Antibody mutations at the surface of a protein-tyrosine-phosphatase

The target was a protein-tyrosine-phosphatase from Actinomycetota.

Target sequence: MNFKEIKSISVVCAGNICRSPIGEVVLRDRLDKAGLDIFVDSAGTGNWHEGEDANAKTVKVLRESGYEIAHTARQFKKQWFEERDLILVMDQDNLKNMLAIAPKEHAHKIQLMKKFDPKLNDLDDDHEDLIVPDPYHQPIDDFYEVLDMLEKAADGLVTLLKK

Starting antibody Fv, numbered sequentially along each chain: VH: EVQLQQSGPELVKPGASVKISCKTSGYSFIFYIIYWVKQSLGKSLEWIGGNDPEDGYTTYKQFFKGKATLTVDKSSSTAYMELRSLTSEDSAVYYCARDRNGSPFRMSFWGQGTSVTVSS VL: DIVMTQSQKFMSTSVGDRVSVTCKSSQNVYNFVAWYQQKPGQSPKALIYSASNRVSGVPDHFTGSGSGTDFTLTISNVQSADLAEYFCQQYRNNPPTFGGGTKLEIK

The predicted pose of the binder on its target:
């Protein structure tokens, strides 16, 4: 993967209300602080929550941690495979679902976001430690854990993007 | 390198119209909103409106509805602002500026400005 | 519309001094404040976002602070290149609004 050529990134989970909005917001923050002019958005593999705000606990965790958020959930569109240079997924189910709809020439763009945590980058794609757990039905502490995971992954990715 | 290159100075008579261009380069035009800002001599900056090139959606500050018309041409990566029914109150430097996606109304890159002078 | 007030229109200073440019919003804008520098004959340049974060490449003698309604741009160890007008801007609400500007003059 040529990190110098990445100008657009999409963060993808299932519903686009819990995990991928956190990933989007955290990654944008780190890119801004690094002076990297890279487009970031997020989307879901499904359409169940299209048009909804981010989960209330997602919003609360982000704002209490000093992040800006304005979010409306949407399903990932097939034409975005061409437009996005890198597509970051939260777990192996997301990976499978995205690979199923990806054009063959764009499948290489899809990566597990936690592989960018330097402590996890040598793990095989099927390793359980590469999962960002879905906190949807969980208490707010699980959302803070997701935030921590995604902050570490975003820091590692931005290090690679800076060269 | 992100660049916003605006058209040159305009000297126009009251009642005329003027169309200012903002040609962009160094990024994907459809990903970012283009804002327009007025700066009159001895006055602050005043936001006019914004145009999303992806779907053509426009927003205007209420005062500029009917005064300004914002358009884009995706094929040339160029944004436009037309000012109509010009008066001396429209004499100003006009800027285009690009947003930072995900942070609405935050202006990260600015054009060099276009001076419009309305004189009788 | 949210009114952004910069109470000082002009400030006069010397190289090496420390100056503070203040900005007050008419209502809570949290940390959704940017600062811009405009040198004579030039377009505005972004210095600060989110009240206190420097835009990449901005010298570290520019410091933003504040939250809620009261915001400050501090220029420590003023240099001749800092001769400019400085504007605050809120981007919390539509429409975004700017302060009236503060012109920094160097003696």

Every structure and outcome described here was computed, and none rests on a measurement.

Design 1 changed the starting heavy chain from Y to F at position 32 and from S to M at position 103, and predicted affinity decreased. In CDR-H1, heavy F32 still lay against target F39 but lacked the hydroxyl that had hydrogen-bonded to its backbone. In CDR-H3, heavy M103 traded a hydrogen bond with target E68 for packing against target R28. Heavy R100 also lost its salt bridge to target D32, so the loss of polar contacts may have been the cost.

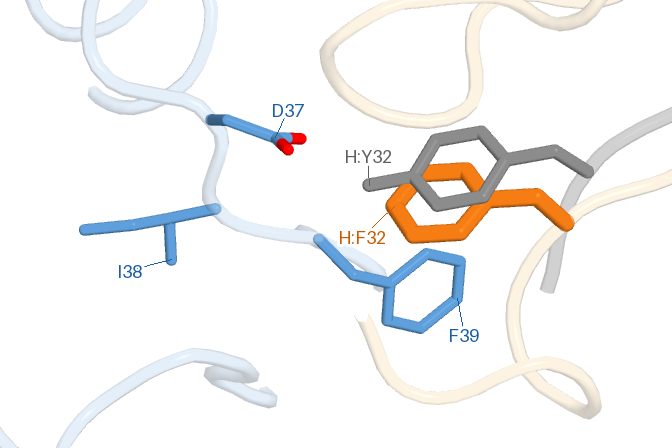
Heavy Y to F at position 32, with the old side chain gray, the new one orange, and target D37, I38 and F39 blue. Each close-up shows one of several predicted models, with close polar atoms joined by dashes; the text counts only contacts that most of the models share.

Design 2, again built on the start, carried R to S at position 106 and F to T at position 109 in heavy CDR-H3. Predicted binding was much weaker. Heavy R106 had formed a salt bridge with target D32, and heavy F109 had rested against target D37. The variant could not be placed reliably, but small neutral side chains would be expected to supply neither the charge nor the packing surface.

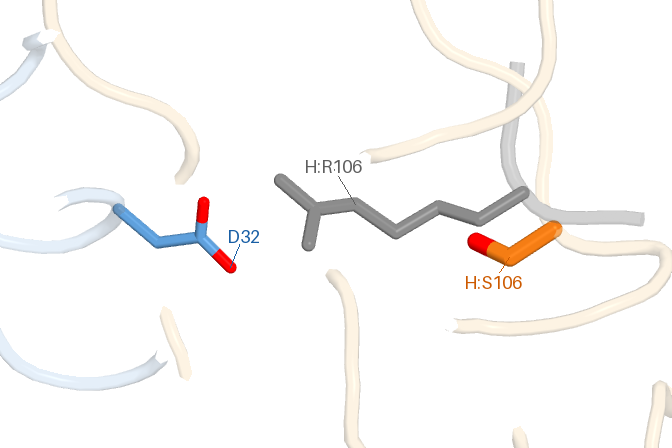
Heavy R to S at position 106, with target D32.

Design 3 introduced light F to G at position 32 and light Y to W at position 49, and was predicted to bind far worse. Light F32 in CDR-L1 had packed against target E68, and the framework residue light Y49 against target D32. No dependable pose emerged. Glycine removed an aromatic surface and tryptophan enlarged another, and either could have spoiled the fit.

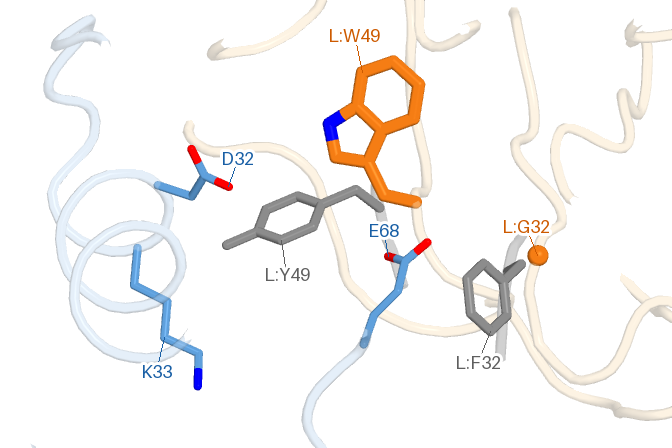
Light F to G at position 32 and Y to W at position 49, with target D32, K33 and E68.

Design 4 combined heavy Y to R at position 32, light Y to K at position 49 and light Y to F at position 91. It underperformed the start by a wide margin in silico. These tyrosines had contacted target F39, D32 and E68, respectively, with heavy Y32 and light Y91 also making hydrogen bonds. Lysine might seem suited to target D32, but the modelled complex was too uncertain to show any pairing.

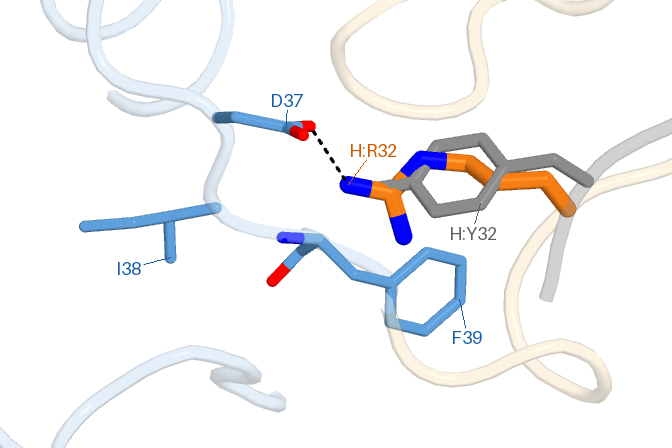
Heavy Y to R at position 32, with target D37, I38 and F39.

Design 5 paired heavy S to M at position 103 with light Y to M at position 91. Predicted affinity increased, and this became the working design. Both original residues had hydrogen-bonded to target E68. Heavy M103 instead lay against target R28, while light M91, in CDR-L3, made no lasting contact. A long side chain can pack along the hydrocarbon stem of arginine, which may have helped, although design 1 showed that this methionine did not guarantee a gain.

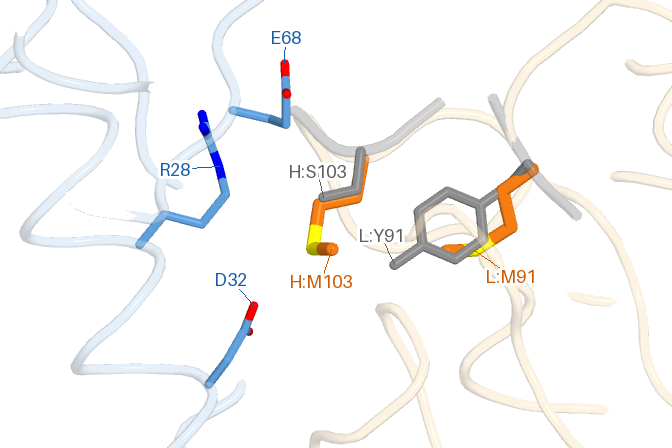
Heavy S to M at position 103 and light Y to M at position 91, with target R28, D32 and E68.

Design 6 added heavy R to Y at position 98 and light F to L at position 32, a pair predicted to diminish binding sharply. Heavy R98 had formed a salt bridge with target D37, which neutral tyrosine could not reproduce, and leucine lacked the flat ring that had met target E68. Without a trustworthy pose, both explanations remained inferences.

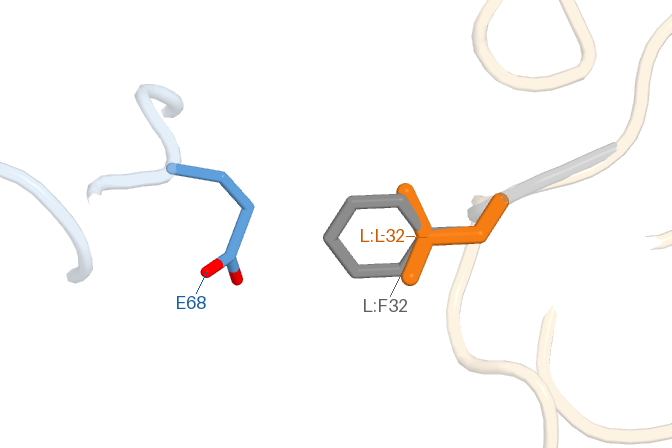
Light F to L at position 32, laid onto the earlier design's pose, with target E68.

With heavy G to S at position 102 and light S to R at position 56, design 7 was predicted to bind much worse. Heavy G102 had only grazed target R28, and light S56 had brushed target A34 and G35. Such slight contacts did not explain the result, and the variant's placement was uncertain.

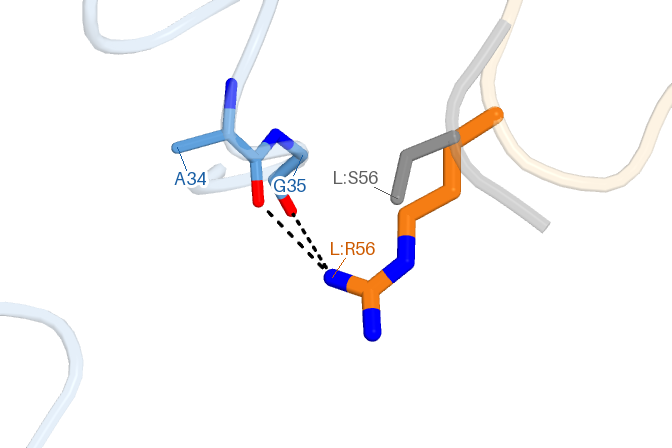
Light S to R at position 56, with target A34 and G35.

Design 8 carried heavy Y to R at position 32 and heavy N to H at position 101. Predicted affinity decreased greatly. Both original residues had packed against target F39, and heavy N101 in CDR-H3 had also hydrogen-bonded to the backbone of target V40. No reliable complex was obtained, but the replacements may have been the wrong shape for this stretch of exposed target backbone.

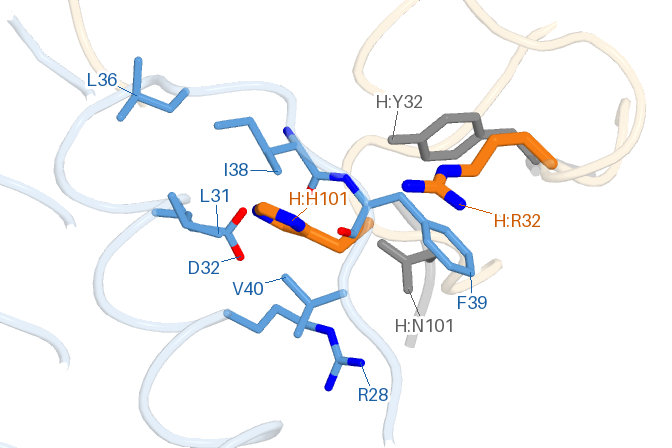
Heavy N to H at position 101 and Y to R at position 32, laid onto the earlier design's pose, with target residues including R28, F39 and V40.

Design 9 made three mutations: heavy Y to D at position 57, heavy T to A at position 58 and light Y to G at position 30. It underperformed the working design in silico. None of these CDR-H2 and CDR-L1 positions touched the target consistently before or after, and heavy R100 was no longer close to the like charge of target R28. The contacts offered no reason for the decline.

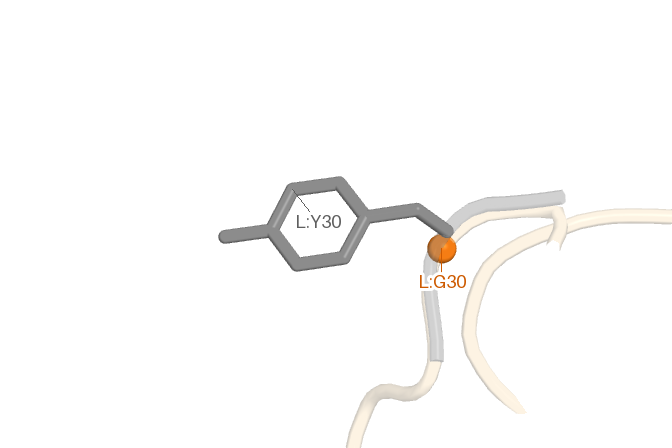
Light Y to G at position 30, with no target residue near enough to draw.

Design 10 altered the heavy chain by F to I at position 31, Y to F at position 32 and E to S at position 54. Predicted binding was stronger, and all three entered the working design. Heavy I31 kept the packing against target S8, F39 and E83, while heavy F32 stayed on target F39 without the hydrogen bond. In CDR-H2, heavy E54 had sat near the negative charge of target E83, whereas serine hydrogen-bonded to target Q79 and E83. Relief of that repulsion was a plausible benefit, though no mutation was tested alone.

The pose also shifted. Heavy I30 met target E83, and heavy N101 left target F39. Heavy R100 settled against target D37 and moved its hydrogen bond from the backbone of target I38 to that of G35.

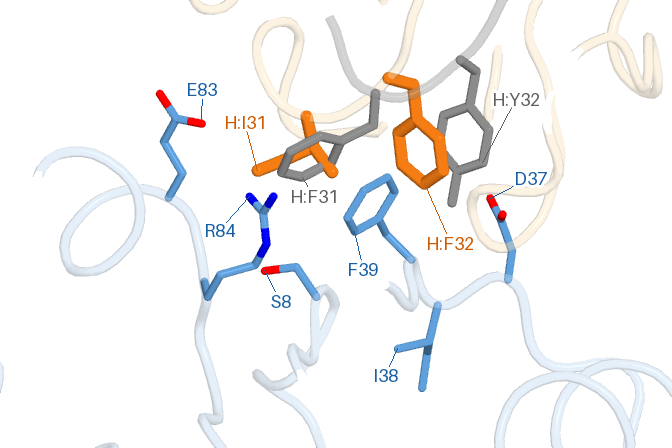
Heavy F to I at position 31 and Y to F at position 32, with target residues including S8, F39 and E83.

Design 11 introduced heavy M to Q at position 103 and light M to Y at position 91. The pair was predicted to boost binding, and both were carried forward. Heavy Q103 still lay against target R28, and the restored light Y91, like the methionine, had no persistent target contact. Elsewhere, heavy D55 gained a salt bridge to target K77, and heavy R100 lost its bond to target G35. Glutamine's similar reach and polar tip may have suited the charged surroundings, but its share of the gain was unknown.

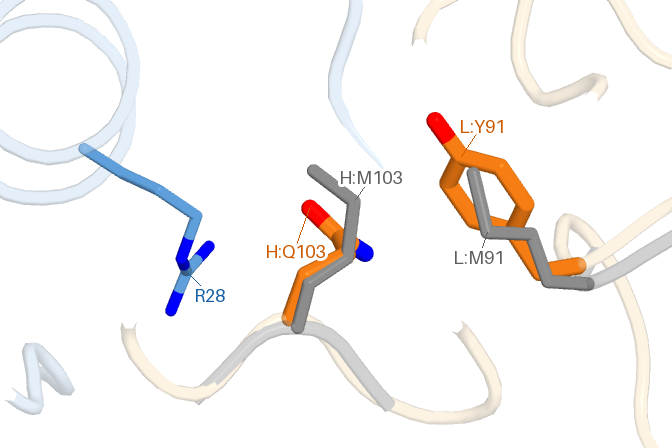
Heavy M to Q at position 103 and light M to Y at position 91, with target R28.

In design 12, heavy N to Q at position 101 and light N to S at position 31 made predicted binding much weaker. Heavy N101 had by now hydrogen-bonded to the backbone of target L36 and I38. The longer glutamine kept the bond to L36, lost that to I38 and pressed against target L31 and D32, suggesting that the amide's reach mattered. Light S31 gained a hydrogen bond to target E68, but neighbouring light Y30 lost its packing there.

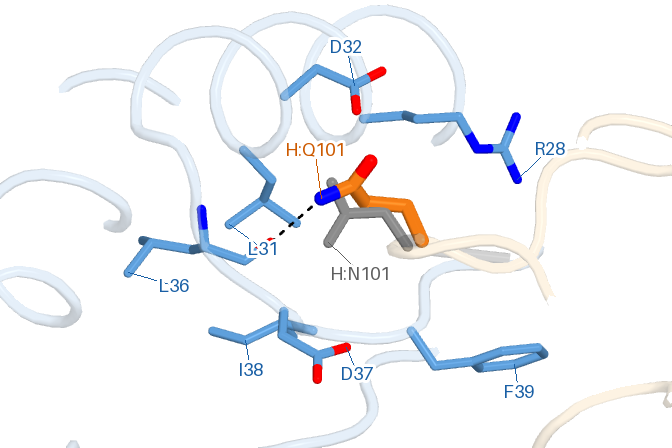
Heavy N to Q at position 101, with target residues including L31, D32, L36 and I38.

Design 13 combined light F to G at position 32 with light Y to K at position 49, and predicted affinity decreased steeply. In the working design, light F32 spanned target E68, I69 and A70, and light Y49 rested on target D32. The variant had no well-defined pose, possibly because neither replacement offered a comparable flat surface.

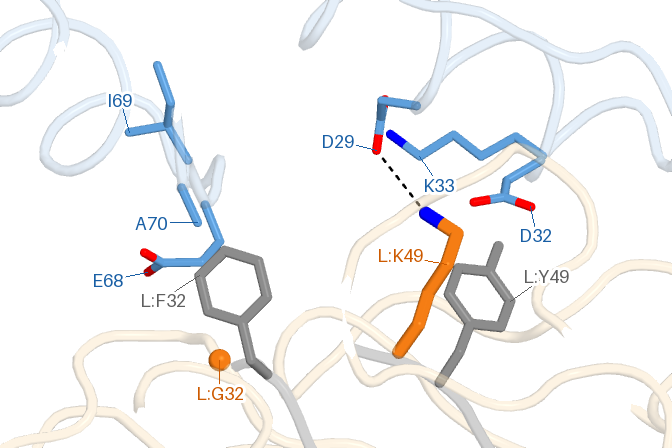
Light F to G at position 32 and Y to K at position 49, with target residues including D32, E68, I69 and A70.

Design 14 changed light CDR-L1 by Y to M at position 30 and N to L at position 31. It was predicted to bind far worse. The partners were unchanged, with light M30 against target R63 and E68 and light L31 against target E68. However, heavy Q103 lost contact with target R28, as did light R92 with target A70. The hydrophobic replacements may have fitted this charged patch poorly and disturbed nearby packing.

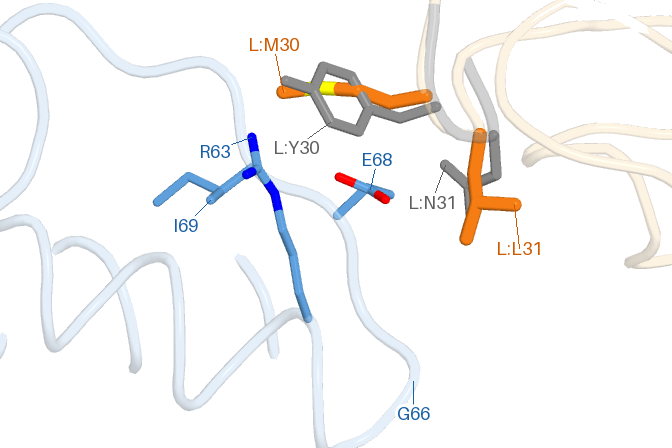
Light Y to M at position 30 and N to L at position 31, with target R63, G66, E68 and I69.

Design 15 carried heavy D to Y at position 55, heavy N to L at position 101 and heavy Q to T at position 103. It greatly underperformed in silico. Heavy Y55 packed against target K77 and W80 in place of the salt bridge. Heavy L101 touched target R28, L31, D32 and I38, but its side chain could not hydrogen-bond to the target backbone. Heavy T103 exchanged packing for a hydrogen bond to target R28. The added nonpolar contact apparently did not repay the lost polar pairings.

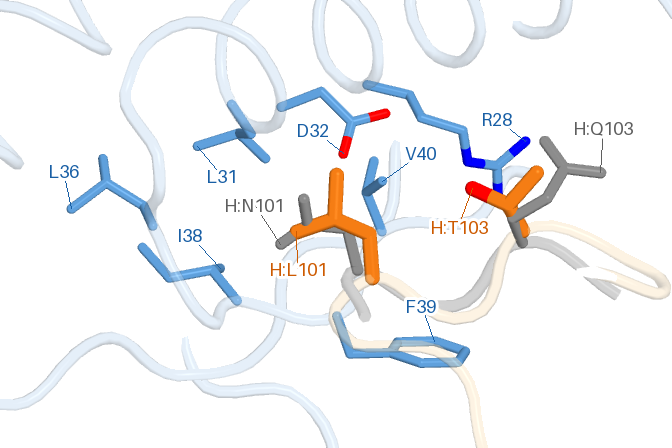
Heavy N to L at position 101 and Q to T at position 103, with target residues including R28, L36 and I38.

Design 16 introduced heavy I to V at position 31 and heavy R to W at position 98, and predicted binding was far weaker. The shorter heavy V31 kept target F39 but no longer reached target S8 or E83. Heavy W98 lost the salt bridge to target D37 and found no stable partner. Either loss could have contributed.

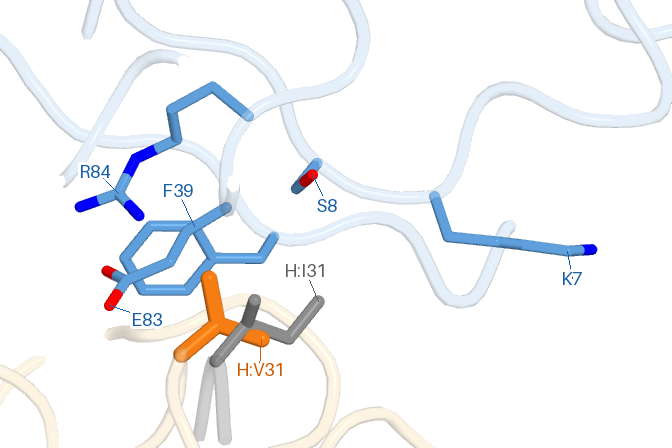
Heavy I to V at position 31, with target residues including S8, F39 and E83.

Design 17 paired heavy N to R at position 101 with light S to A at position 56. Predicted affinity decreased markedly. Light S56 had only skimmed target G35, whereas heavy N101 had been closely bonded to the backbone of target L36 and I38. Arginine was probably too long for that site, although no credible pose was available to confirm it.

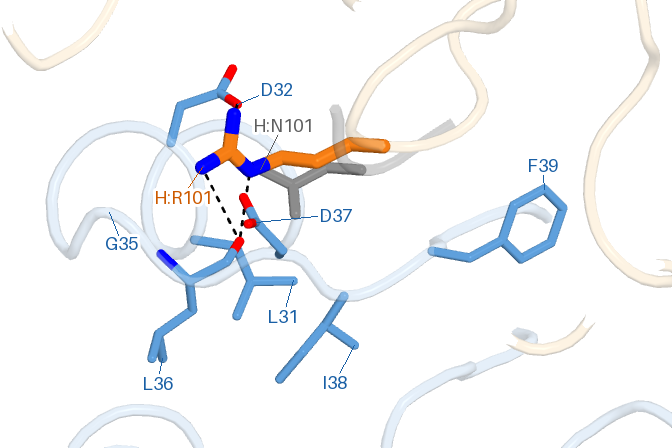
Heavy N to R at position 101, with target residues including L36, D37 and I38.

Design 11 was the best overall and was predicted to bind far better than the start, with a confidently modelled interface. Its heavy chain carried I31, F32, S54 and Q103, and its light chain had returned to the starting sequence.

Best design: VH: EVQLQQSGPELVKPGASVKISCKTSGYSFIIFIIYWVKQSLGKSLEWIGGNDPSDGYTTYKQFFKGKATLTVDKSSSTAYMELRSLTSEDSAVYYCARDRNGQPFRMSFWGQGTSVTVSS VL: DIVMTQSQKFMSTSVGDRVSVTCKSSQNVYNFVAWYQQKPGQSPKALIYSASNRVSGVPDHFTGSGSGTDFTLTISNVQSADLAEYFCQQYRNNPPTFGGGTKLEIK

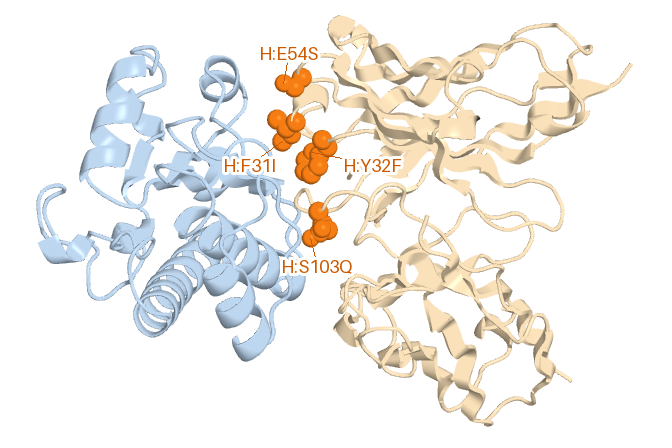
The whole final complex, with the target pale blue, the antibody pale orange and the side chains that differ from the start as orange spheres.

The predictions favored a binder that matched the backbone and charges around target residues 28 to 40. This meant a short amide at heavy 101 for the backbone of target L36 and I38, and arginines at heavy 98 and 106 for target D37 and D32. Packing came from isoleucine at heavy 31 and phenylalanine at heavy 32 against target F39, heavy F109 against target D37, light Y49 against target D32, and a long neutral side chain at heavy 103 along target R28. On one flank, the predictions favored a small hydroxyl at heavy 54 near target Q79 and E83, and an acid at heavy 55 for target K77. On the other, they favored keeping light Y30, N31 and F32 around target E68.

They argued against an acid facing target E83, against replacing heavy N101 or the salt-bridging arginines, and against removing the rings at heavy 32, light 32 and light 49. Because every design changed several residues together, these preferences remained inferences from combinations.